The target was a PD(D/E)XK endonuclease domain-containing protein from Halobacteria.

Target sequence: MRDLSRHQKERLQSGETATLAEELVAEVYDLDHRPDDAFWYDCVHPNSGAKTEVKSTSVRIGEKYPAHGRFRLRHDQTRSLLAADARGVAWFAFVLYDFDRGEIRIRRAKPSTVSKWVREAGGWNEAGHEEFEEQRKMYLMT

Starting nanobody, numbered sequentially along the chain: QVQLQESGGGLVQAGGSLRLSCAASGSISSKYVMGWYRQAPGKQREFVAISLIRGTFYAGSVKGRFTISRDNAKNTVYLQMNSLEPEDTAVYYCNVLGPDGNYWGQGTQVTVSA

Folding the sequences together gives this model.
Amino acid sequence: MRDLSRHQKERLQSGETATLAEELVAEVYDLDHRPDDAFWYDCVHPNSGAKTEVKSTSVRIGEKYPAHGRFRLRHDQTRSLLAADARGVAWFAFVLYDFDRGEIRIRRAKPSTVSKWVREAGGWNEAGHEEFEEQRKMYLMT
Amino acid sequence: QVQLQESGGGLVQAGGSLRLSCAASGSISSKYVMGWYRQAPGKQREFVAISLIRGTFYAGSVKGRFTISRDNAKNTVYLQMNSLEPEDTAVYYCNVLGPDGNYWGQGTQVTVSA
């Protein structure tokens, strides 16, 4: 059995919620999944070239290590999406795995809208230990 | 609007099998993702399986025992449940996820007796 079975097993056991979110977004919005193209988008519309960056998070309260549903946004990705949306079309897509309610929720937002949300929340901050320059963690889907 | 009709639930002894079906109708397109969830008495609804073009995803508790499949021509998703255990007892819900949100069926009861 070649790589397909091994890849499916790896998707189901490790890192898989981020990969699932990207594939969900690609299917829901009719996009090509391109996770290795660039640091600032995961999906591309096959006809228009529109770029989509996918963010996912979980809500799971009542566990020893609960997940509270904050999305981790990166300033470098947002700058790139803003520039892309100025010349063409770009989106953020957000996937929430709500384990408490037993559902998956999806929404999109323009990079300018996301940038506005970050400013209203107090702007970008230095995360301290990440390879990325600046981040913001936010509740976006309640 | 999307309407979902589940069928195939019932009572089965441990070790047995059931096949659930869910037909979707209304304003549905190929963009919509179909899957199965379940809710046992006194528990929260939990993910069981999702069918995507590129593959399938399963909850760890059902891997190797349950198989999701989809017939796009009929807008129908199936859940083949093998090696059933009493802890699989639950109401099973069909789900459709699209750009406009989630749609849920009414559910079908699966009861697995010892």
């Amino acid at each position: 059995m070649r790589d397909l079975s091994r890849h499916q097993k790896e998707r189901l056991q490790s890192g898989e919620t981020a990969t699932l979110a990207e594939e969900l977004v690609a299917e829901v919005y009719d996009l090509d999944h391109r996770p290795d193209d660039a640091f600032w988008y995961d999906c591309v519309h096959p006809n228009s070239g529109a770029k989509t960056e996918v963010k996912s998070t979980s809500v799971r309260i009542g566990e020893k290590y609960p997940a509270h549903g904050r999305f981790r946004l990166r300033h470098d990705q947002t700058r790139s999406l803003l520039a892309a949306d100025a010349r063409g079309v770009a989106w953020f897509a957000f996937v929430l795995y709500d384990f408490d309610r037993g559902e998956i929720r999806i929404r999109r937002a323009k990079p300018s809208t996301v940038s506005k949300w970050v400013r209203e929340a107090g702007g970008w901050n230095e995360a301290g230990h990440e390879e990325f320059e600046e981040q913001r963690k936010m509740y976006l889907m309640t | 609007q999307v309407q979902l009709q589940e069928s195939g639930g019932g009572l089965v002894q441990a070790g047995g099998s059931l096949r659930l079906s869910c037909a979707a109708s209304g304003s549905i397109s190929s963009k919509y993702v179909m899957g199965w969830y379940r809710q046992a008495p006194g528990k929260q609804r939990e993910f069981v399986a999702i069918s995507l073009i590129r593959g399938t995803f399963y909850a760890g508790s059902v891997k190797g025992r349950f198989t999701i499949s989809r017939d796009n021509a009929k807008n129908t998703v199936y859940l083949q449940m093998n090696s059933l255990e009493p802890e699989d007892t639950a109401v099973y819900y069909c789900n459709v996820l699209g750009p406009d949100g989630n749609y849920w069926g009414q559910g079908t009861q699966v009861t697995v007796s010892a």

Every structure and outcome described here was predicted by computation, and none was measured.

After Ile28Lys/Phe57Tyr, predicted affinity stood above that of the starting nanobody. In CDR2, Phe57 had rested against target Arg11, Leu12 and Leu20. Tyrosine kept only the Leu20 contact, but its hydroxyl allowed a hydrogen bond to target Glu23. Position 28 in CDR1 made no steady contact before or after, so the tyrosine was the likelier contributor, though it was not tested alone. This variant became the parent sequence.

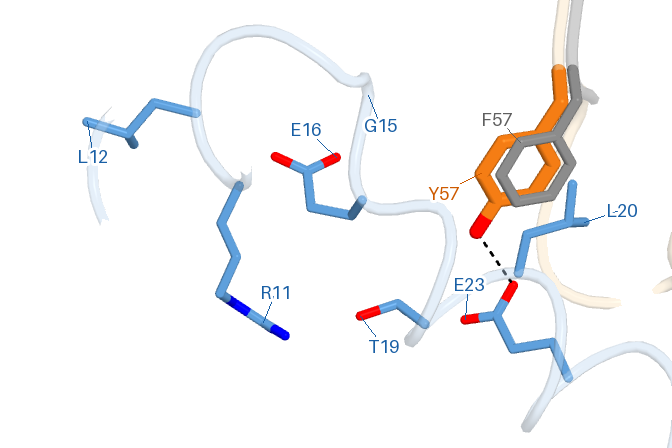
Phe57Tyr near target Leu20 and Glu23, with the old side chain gray, the new one orange and target residues blue. Here and below, any dashes link polar atoms that lie close in one sampled model; only those that persist from model to model count as bonds in the text.

Ser30Asn/Tyr32Asn/Gly55Ser made the nanobody stickier toward the target in the prediction. In CDR1, Ser30 and Tyr32 had only grazed target Glu27. Both asparagines hydrogen-bonded to the Glu27 backbone and to target Asp30, and Asn30 also reached the backbone of target Val28. Their amides, which can both donate and accept hydrogen bonds, seemed well suited to this end of the helix. In CDR2, Ser55 bonded to target Glu23, where glycine had made no steady contact.

Elsewhere, binder Arg45 gained a salt bridge to target Glu103, Leu52 reached target Leu24, and the Arg54 backbone bonded to target Glu27. All three mutations entered the parent sequence, with their individual shares unknown.

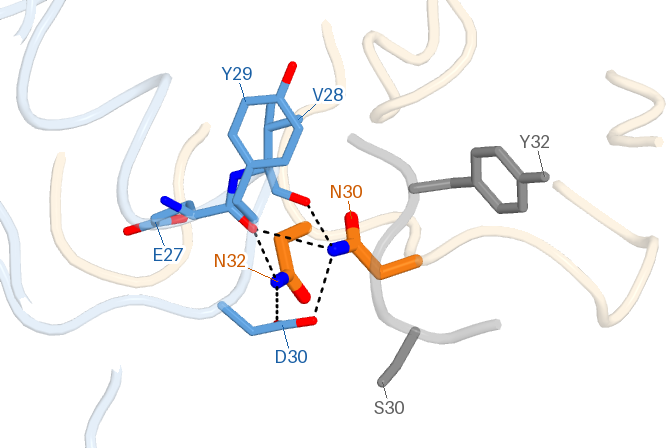
Ser30Asn and Tyr32Asn beside target Glu27, Val28 and Asp30.

Ser55Tyr/Tyr57Ile/Asn102Leu severely impaired predicted binding, and no reliable complex emerged. In the parent sequence, Ser55 and Tyr57 had bonded to target Glu23, and Asn102 in CDR3 to the backbone of target Ile104. Isoleucine and leucine side chains cannot form such bonds, which may explain the loss. The parent sequence was kept.

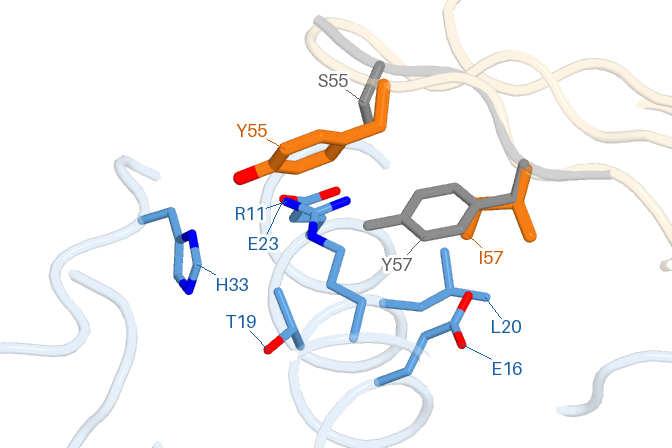
Tyr57Ile and Ser55Tyr laid onto the parent's pose, near target Leu20 and Glu23.

With Tyr57Met/Gly98Asp, computed affinity fell far below that of the parent sequence. Methionine still touched target Leu20 but lost the bond to Glu23. In CDR3, Gly98 had brushed target Val28 and Ile106, whereas aspartate, probably a poor match for these nonpolar neighbors, made no steady contact. Binder Tyr37 and Arg45 also lost target Glu103, and the Arg54 backbone lost target Glu27. Neither mutation was retained.

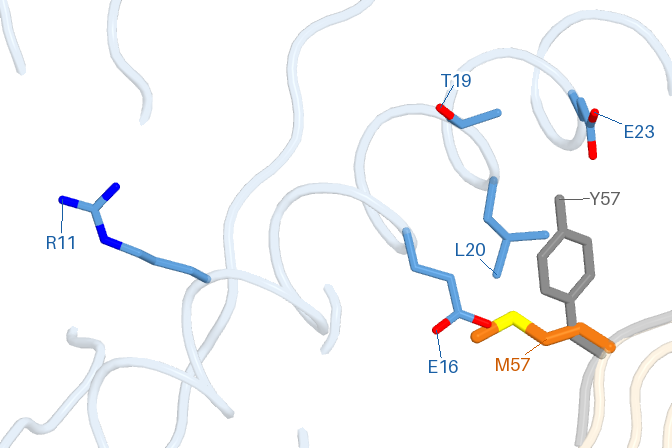
Tyr57Met beside target Leu20 and Glu23.

Asn30Leu/Val33Ile/Leu52Ile left the nanobody much less sticky in the model. Ile33 in CDR1 added target Glu27 to valine's contacts with Leu24 and Val28, while Ile52 in CDR2 touched target Glu23, Leu24 and Glu27, as leucine had. Leu30, however, lost all of asparagine's hydrogen bonds, and binder Asn32 lost its own. A new salt bridge from binder Lys31 to target Asp30 came with loss of the one from Arg45. The broken CDR1 network was the most plausible cause, and the variant was dropped.

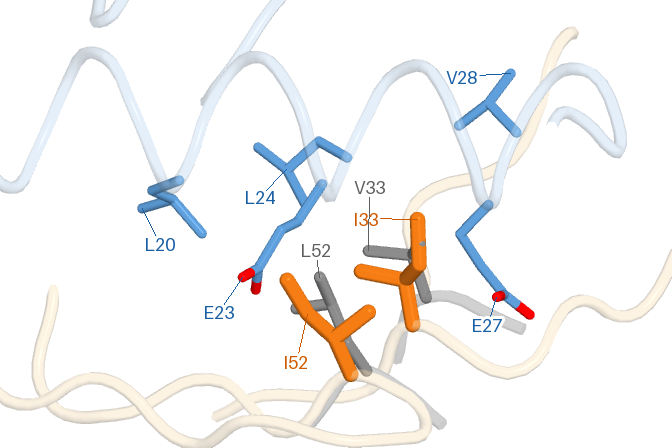
Leu52Ile and Val33Ile against target Glu23, Leu24, Glu27 and Val28.

Asn30Val/Leu52Tyr/Arg54His weakened predicted binding and was set aside. Tyr52 traded target Glu27 for Leu20 and bonded to target Glu23, but binder Ser55 lost its bond to that glutamate. His54 lacked arginine's backbone bond to target Glu27, and Val30 made no steady contact. Binder Asn32 again lost its hydrogen bonds, suggesting that Asn30 helped hold its neighbor in place.

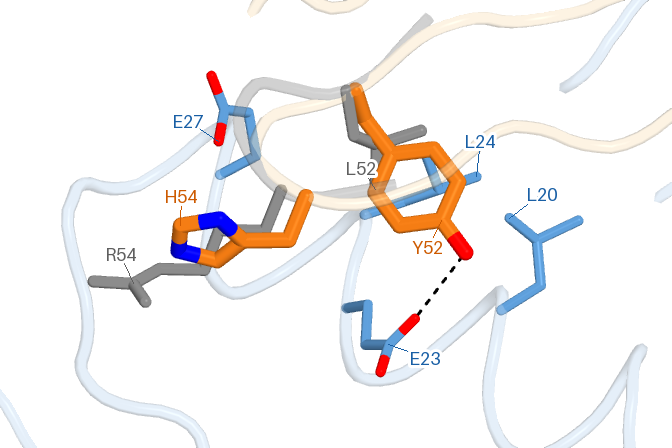
Leu52Tyr and Arg54His near target Leu20, Glu23, Leu24 and Glu27.

Following Leu52Phe/Ser55Asn/Tyr57Asp, expected affinity lay far below that of the parent sequence, and the nanobody docked differently. All three positions had contacted target Glu23. Now Phe52 lay against target Gln13, Thr17 and Phe99, Asn55 touched target Lys9, and Asp57 had no steady partner. A carboxylate so near Glu23 may have been repelled from the original site. The variant was discarded.

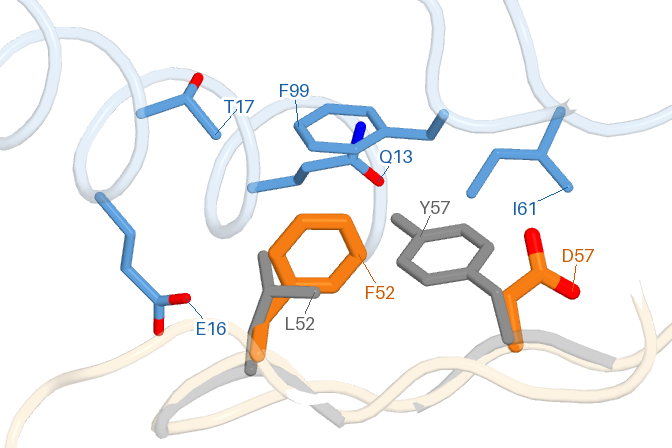
Leu52Phe and Tyr57Asp, with the old binder laid onto the new pose, near target Gln13, Thr17 and Phe99.

Leu52Arg/Tyr57Phe/Leu97Trp rendered the nanobody far less sticky in the prediction, with no dependable docking. Leu97 in CDR3 had nestled against target Val28, Ile104 and Ile106, a hydrophobic patch that tryptophan may have fitted less well. Arg52 placed a charge where leucine had touched target Leu24, and Phe57 removed the hydroxyl facing target Glu23. The effects could not be separated, and the parent sequence stood.

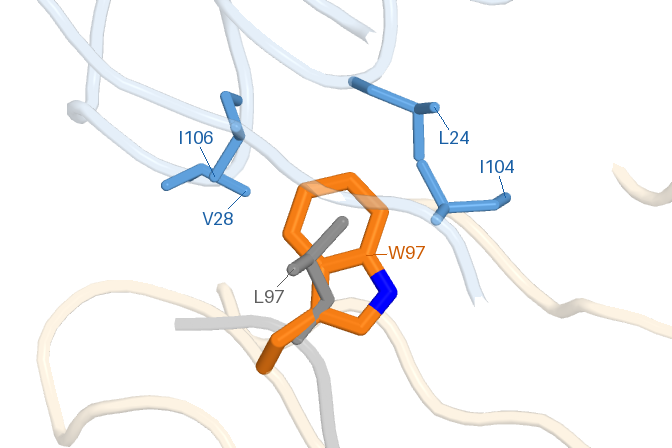
Leu97Trp laid onto the parent's pose, among target Val28, Ile104 and Ile106.

Leu97Phe/Pro99Ile greatly reduced computed binding and yielded no trustworthy complex. In CDR3, Pro99 had rested on target Val28 and Tyr29, next to the patch covered by Leu97. Both replacements were hydrophobic, so shape or the loss of proline's rigidity may have mattered. Neither was kept.

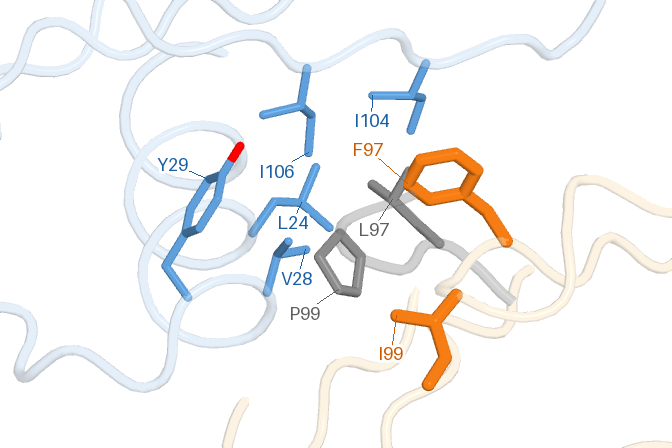
Leu97Phe and Pro99Ile near target Val28, Tyr29, Ile104 and Ile106.

For Ile53Val/Ser55Thr/Asn102Arg, predicted affinity was far below that of the parent sequence, and the binding position was uncertain. Ile53 in CDR2 had touched target Glu27 and bonded to it through the backbone, which valine could in principle still do. Threonine likewise retained a hydroxyl for target Glu23. Arginine was the more drastic change, replacing the short amide that bonded to the target Ile104 backbone, but it was not isolated. The variant was dropped.

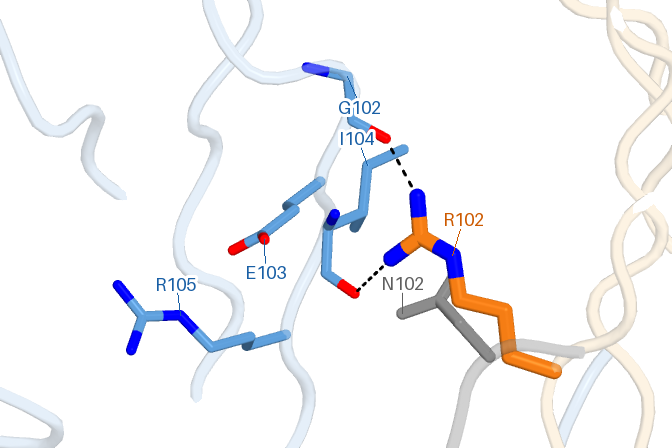
Asn102Arg beside target Glu103, Ile104 and Arg105.

Arg54Pro/Asn102Arg made the modelled nanobody much less sticky, again without a reliable complex. Proline lacks a backbone NH and restricts loop shape, so it could have disrupted the backbone bond from position 54 to target Glu27. Arg102 had now appeared in two large losses, though never alone. The parent sequence was unchanged.

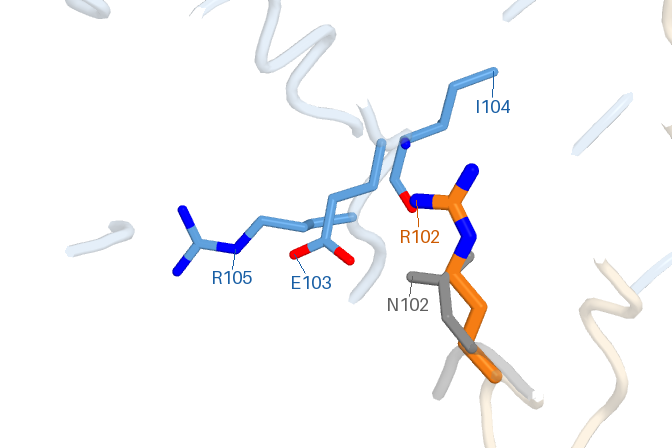
Asn102Arg laid onto the parent's pose, near target Glu103, Ile104 and Arg105.

Leu52Tyr/Pro99Asn/Asn102His sharply impaired predicted binding, and the nanobody could not be placed with confidence. Tyr52 had earlier been accommodated against the target helix. Suspicion therefore fell more on the CDR3 mutations, which put a polar residue against target Val28 and Tyr29 and altered the partner of the target Ile104 backbone. None was carried forward.

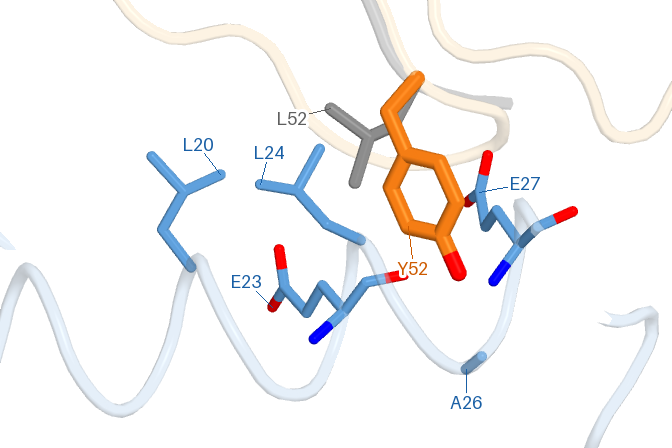
Leu52Tyr laid onto the parent's pose, near target Leu20, Glu23, Leu24 and Glu27.

After Tyr57Asn/Leu97Tyr, computed affinity stood far below that of the parent sequence, with no credible complex. Asparagine was probably too short to span target Leu20 and Glu23 as tyrosine had. Tyr97 brought a ring and a hydroxyl to leucine's nonpolar patch, but its share of the loss was unclear. The variant was set aside.

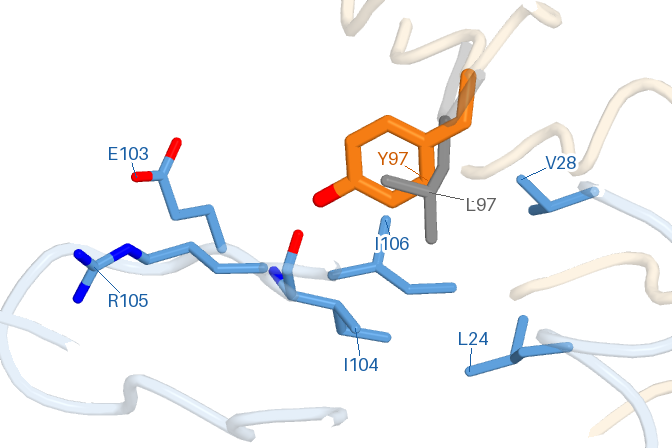
Leu97Tyr laid onto the parent's pose, near target Val28, Ile104 and Ile106.

Leu52Pro/Ser55Thr/Leu97His left the nanobody far less sticky in the prediction and gave no dependable docking. Proline could have distorted CDR2 where leucine had touched target Glu23, Leu24 and Glu27, while histidine brought polarity to target Val28, Ile104 and Ile106. Threonine's effect at the Ser55 hydrogen bond remained unknown. The parent sequence was retained.

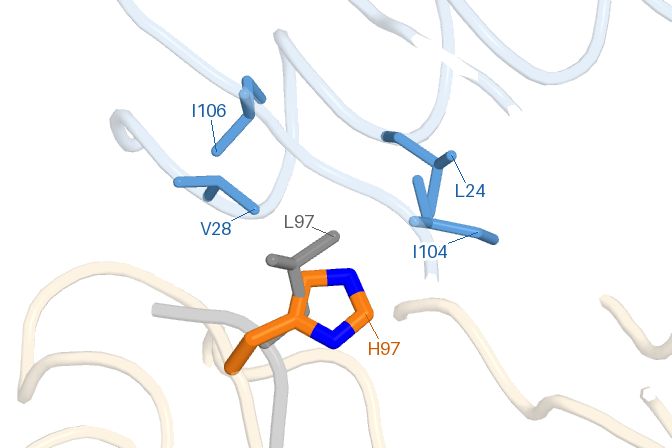
Leu97His laid onto the parent's pose, among target Val28, Ile104 and Ile106.

Val33Glu/Arg54Pro/Pro99Glu reduced predicted binding and moved the nanobody. Glu33 left target Leu24 and Val28 for a hydrogen bond to Trp91 and a salt bridge to Arg108. Glu99 touched target Trp91 and made backbone bonds to Tyr29 and Arg108, while Pro54 met target Arg87 instead of Glu27. Two carboxylates probably suited the original hydrophobic and acidic site poorly. The variant was not kept.

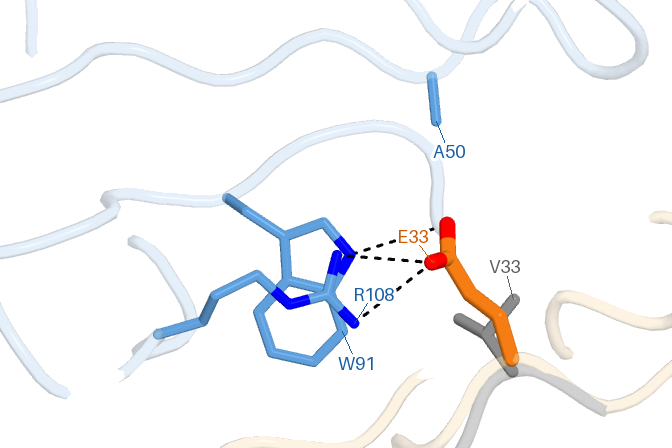
Val33Glu, with the old binder laid onto the new pose, near target Trp91 and Arg108.

With Leu97Tyr/Gly98Arg, expected affinity lay far below that of the parent sequence. Tyr97 retained leucine's contacts with target Val28, Ile104 and Ile106, so a ring could be accommodated there. Arg98 lost glycine's light contacts and found no steady partner. Binder Lys31 and Lys63 gained salt bridges to target Asp30 and Glu16, respectively, and Ile50 reached target Leu20. However, binder Asn30 lost its bonds to target Val28 and Asp30, and Asn32 its bond to the Glu27 backbone. The local contacts did not explain this disturbance of CDR1, and the variant was dropped.

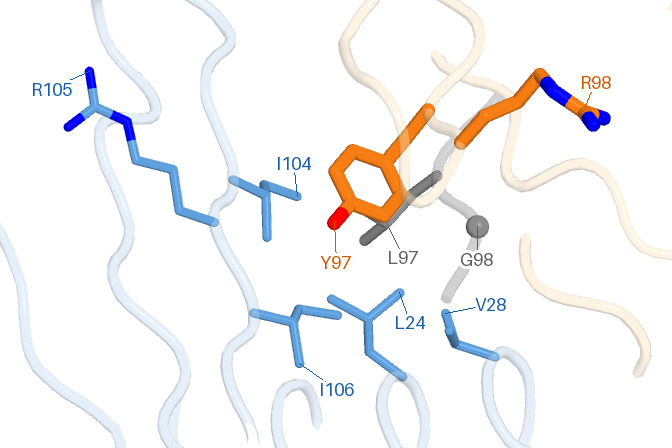
Leu97Tyr and Gly98Arg near target Val28, Ile104 and Ile106.

The best design overall carried Ile28Lys/Ser30Asn/Tyr32Asn/Gly55Ser/Phe57Tyr. It was predicted to bind far better than the starting nanobody, with a confidently modelled interface.

Final sequence: QVQLQESGGGLVQAGGSLRLSCAASGSKSNKNVMGWYRQAPGKQREFVAISLIRSTYYAGSVKGRFTISRDNAKNTVYLQMNSLEPEDTAVYYCNVLGPDGNYWGQGTQVTVSA

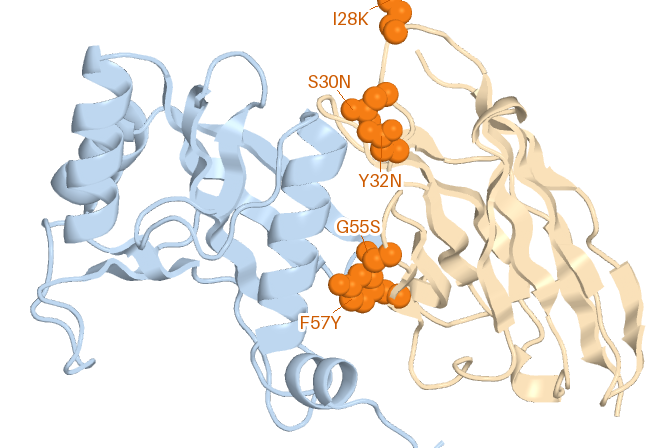
The final complex, with the target pale blue, the binder pale orange and the side chains that differ from the start as orange spheres.

For this target, the predictions favored neutral hydrogen-bond donors along the acidic helix and its following loop. Binder Asn30 and Asn32 served target Asp30 and the nearby backbone, while Ser55 and Tyr57 shared target Glu23, with Tyr57 also covering Leu20. The backbones of binder Ile53 and Arg54 held target Glu27.

Between these polar contacts, the predictions favored compact nonpolar side chains: binder Val33, Leu52, Leu97 and Pro99 against target Leu24, Val28, Tyr29, Ile104 and Ile106. Binder Asn102 bonded to the target strand at Ile104, and framework Tyr37, Gln44, Arg45 and Trp104 engaged target Asp100, Gly102 and Glu103.

The predictions disfavored variants with nonpolar residues at binder position 30, prolines at 52 or 54, charges at 33, 98 or 99, or replacements for Tyr57, Leu97 or Asn102. Because every variant combined mutations, these preferences remained inferences about individual positions.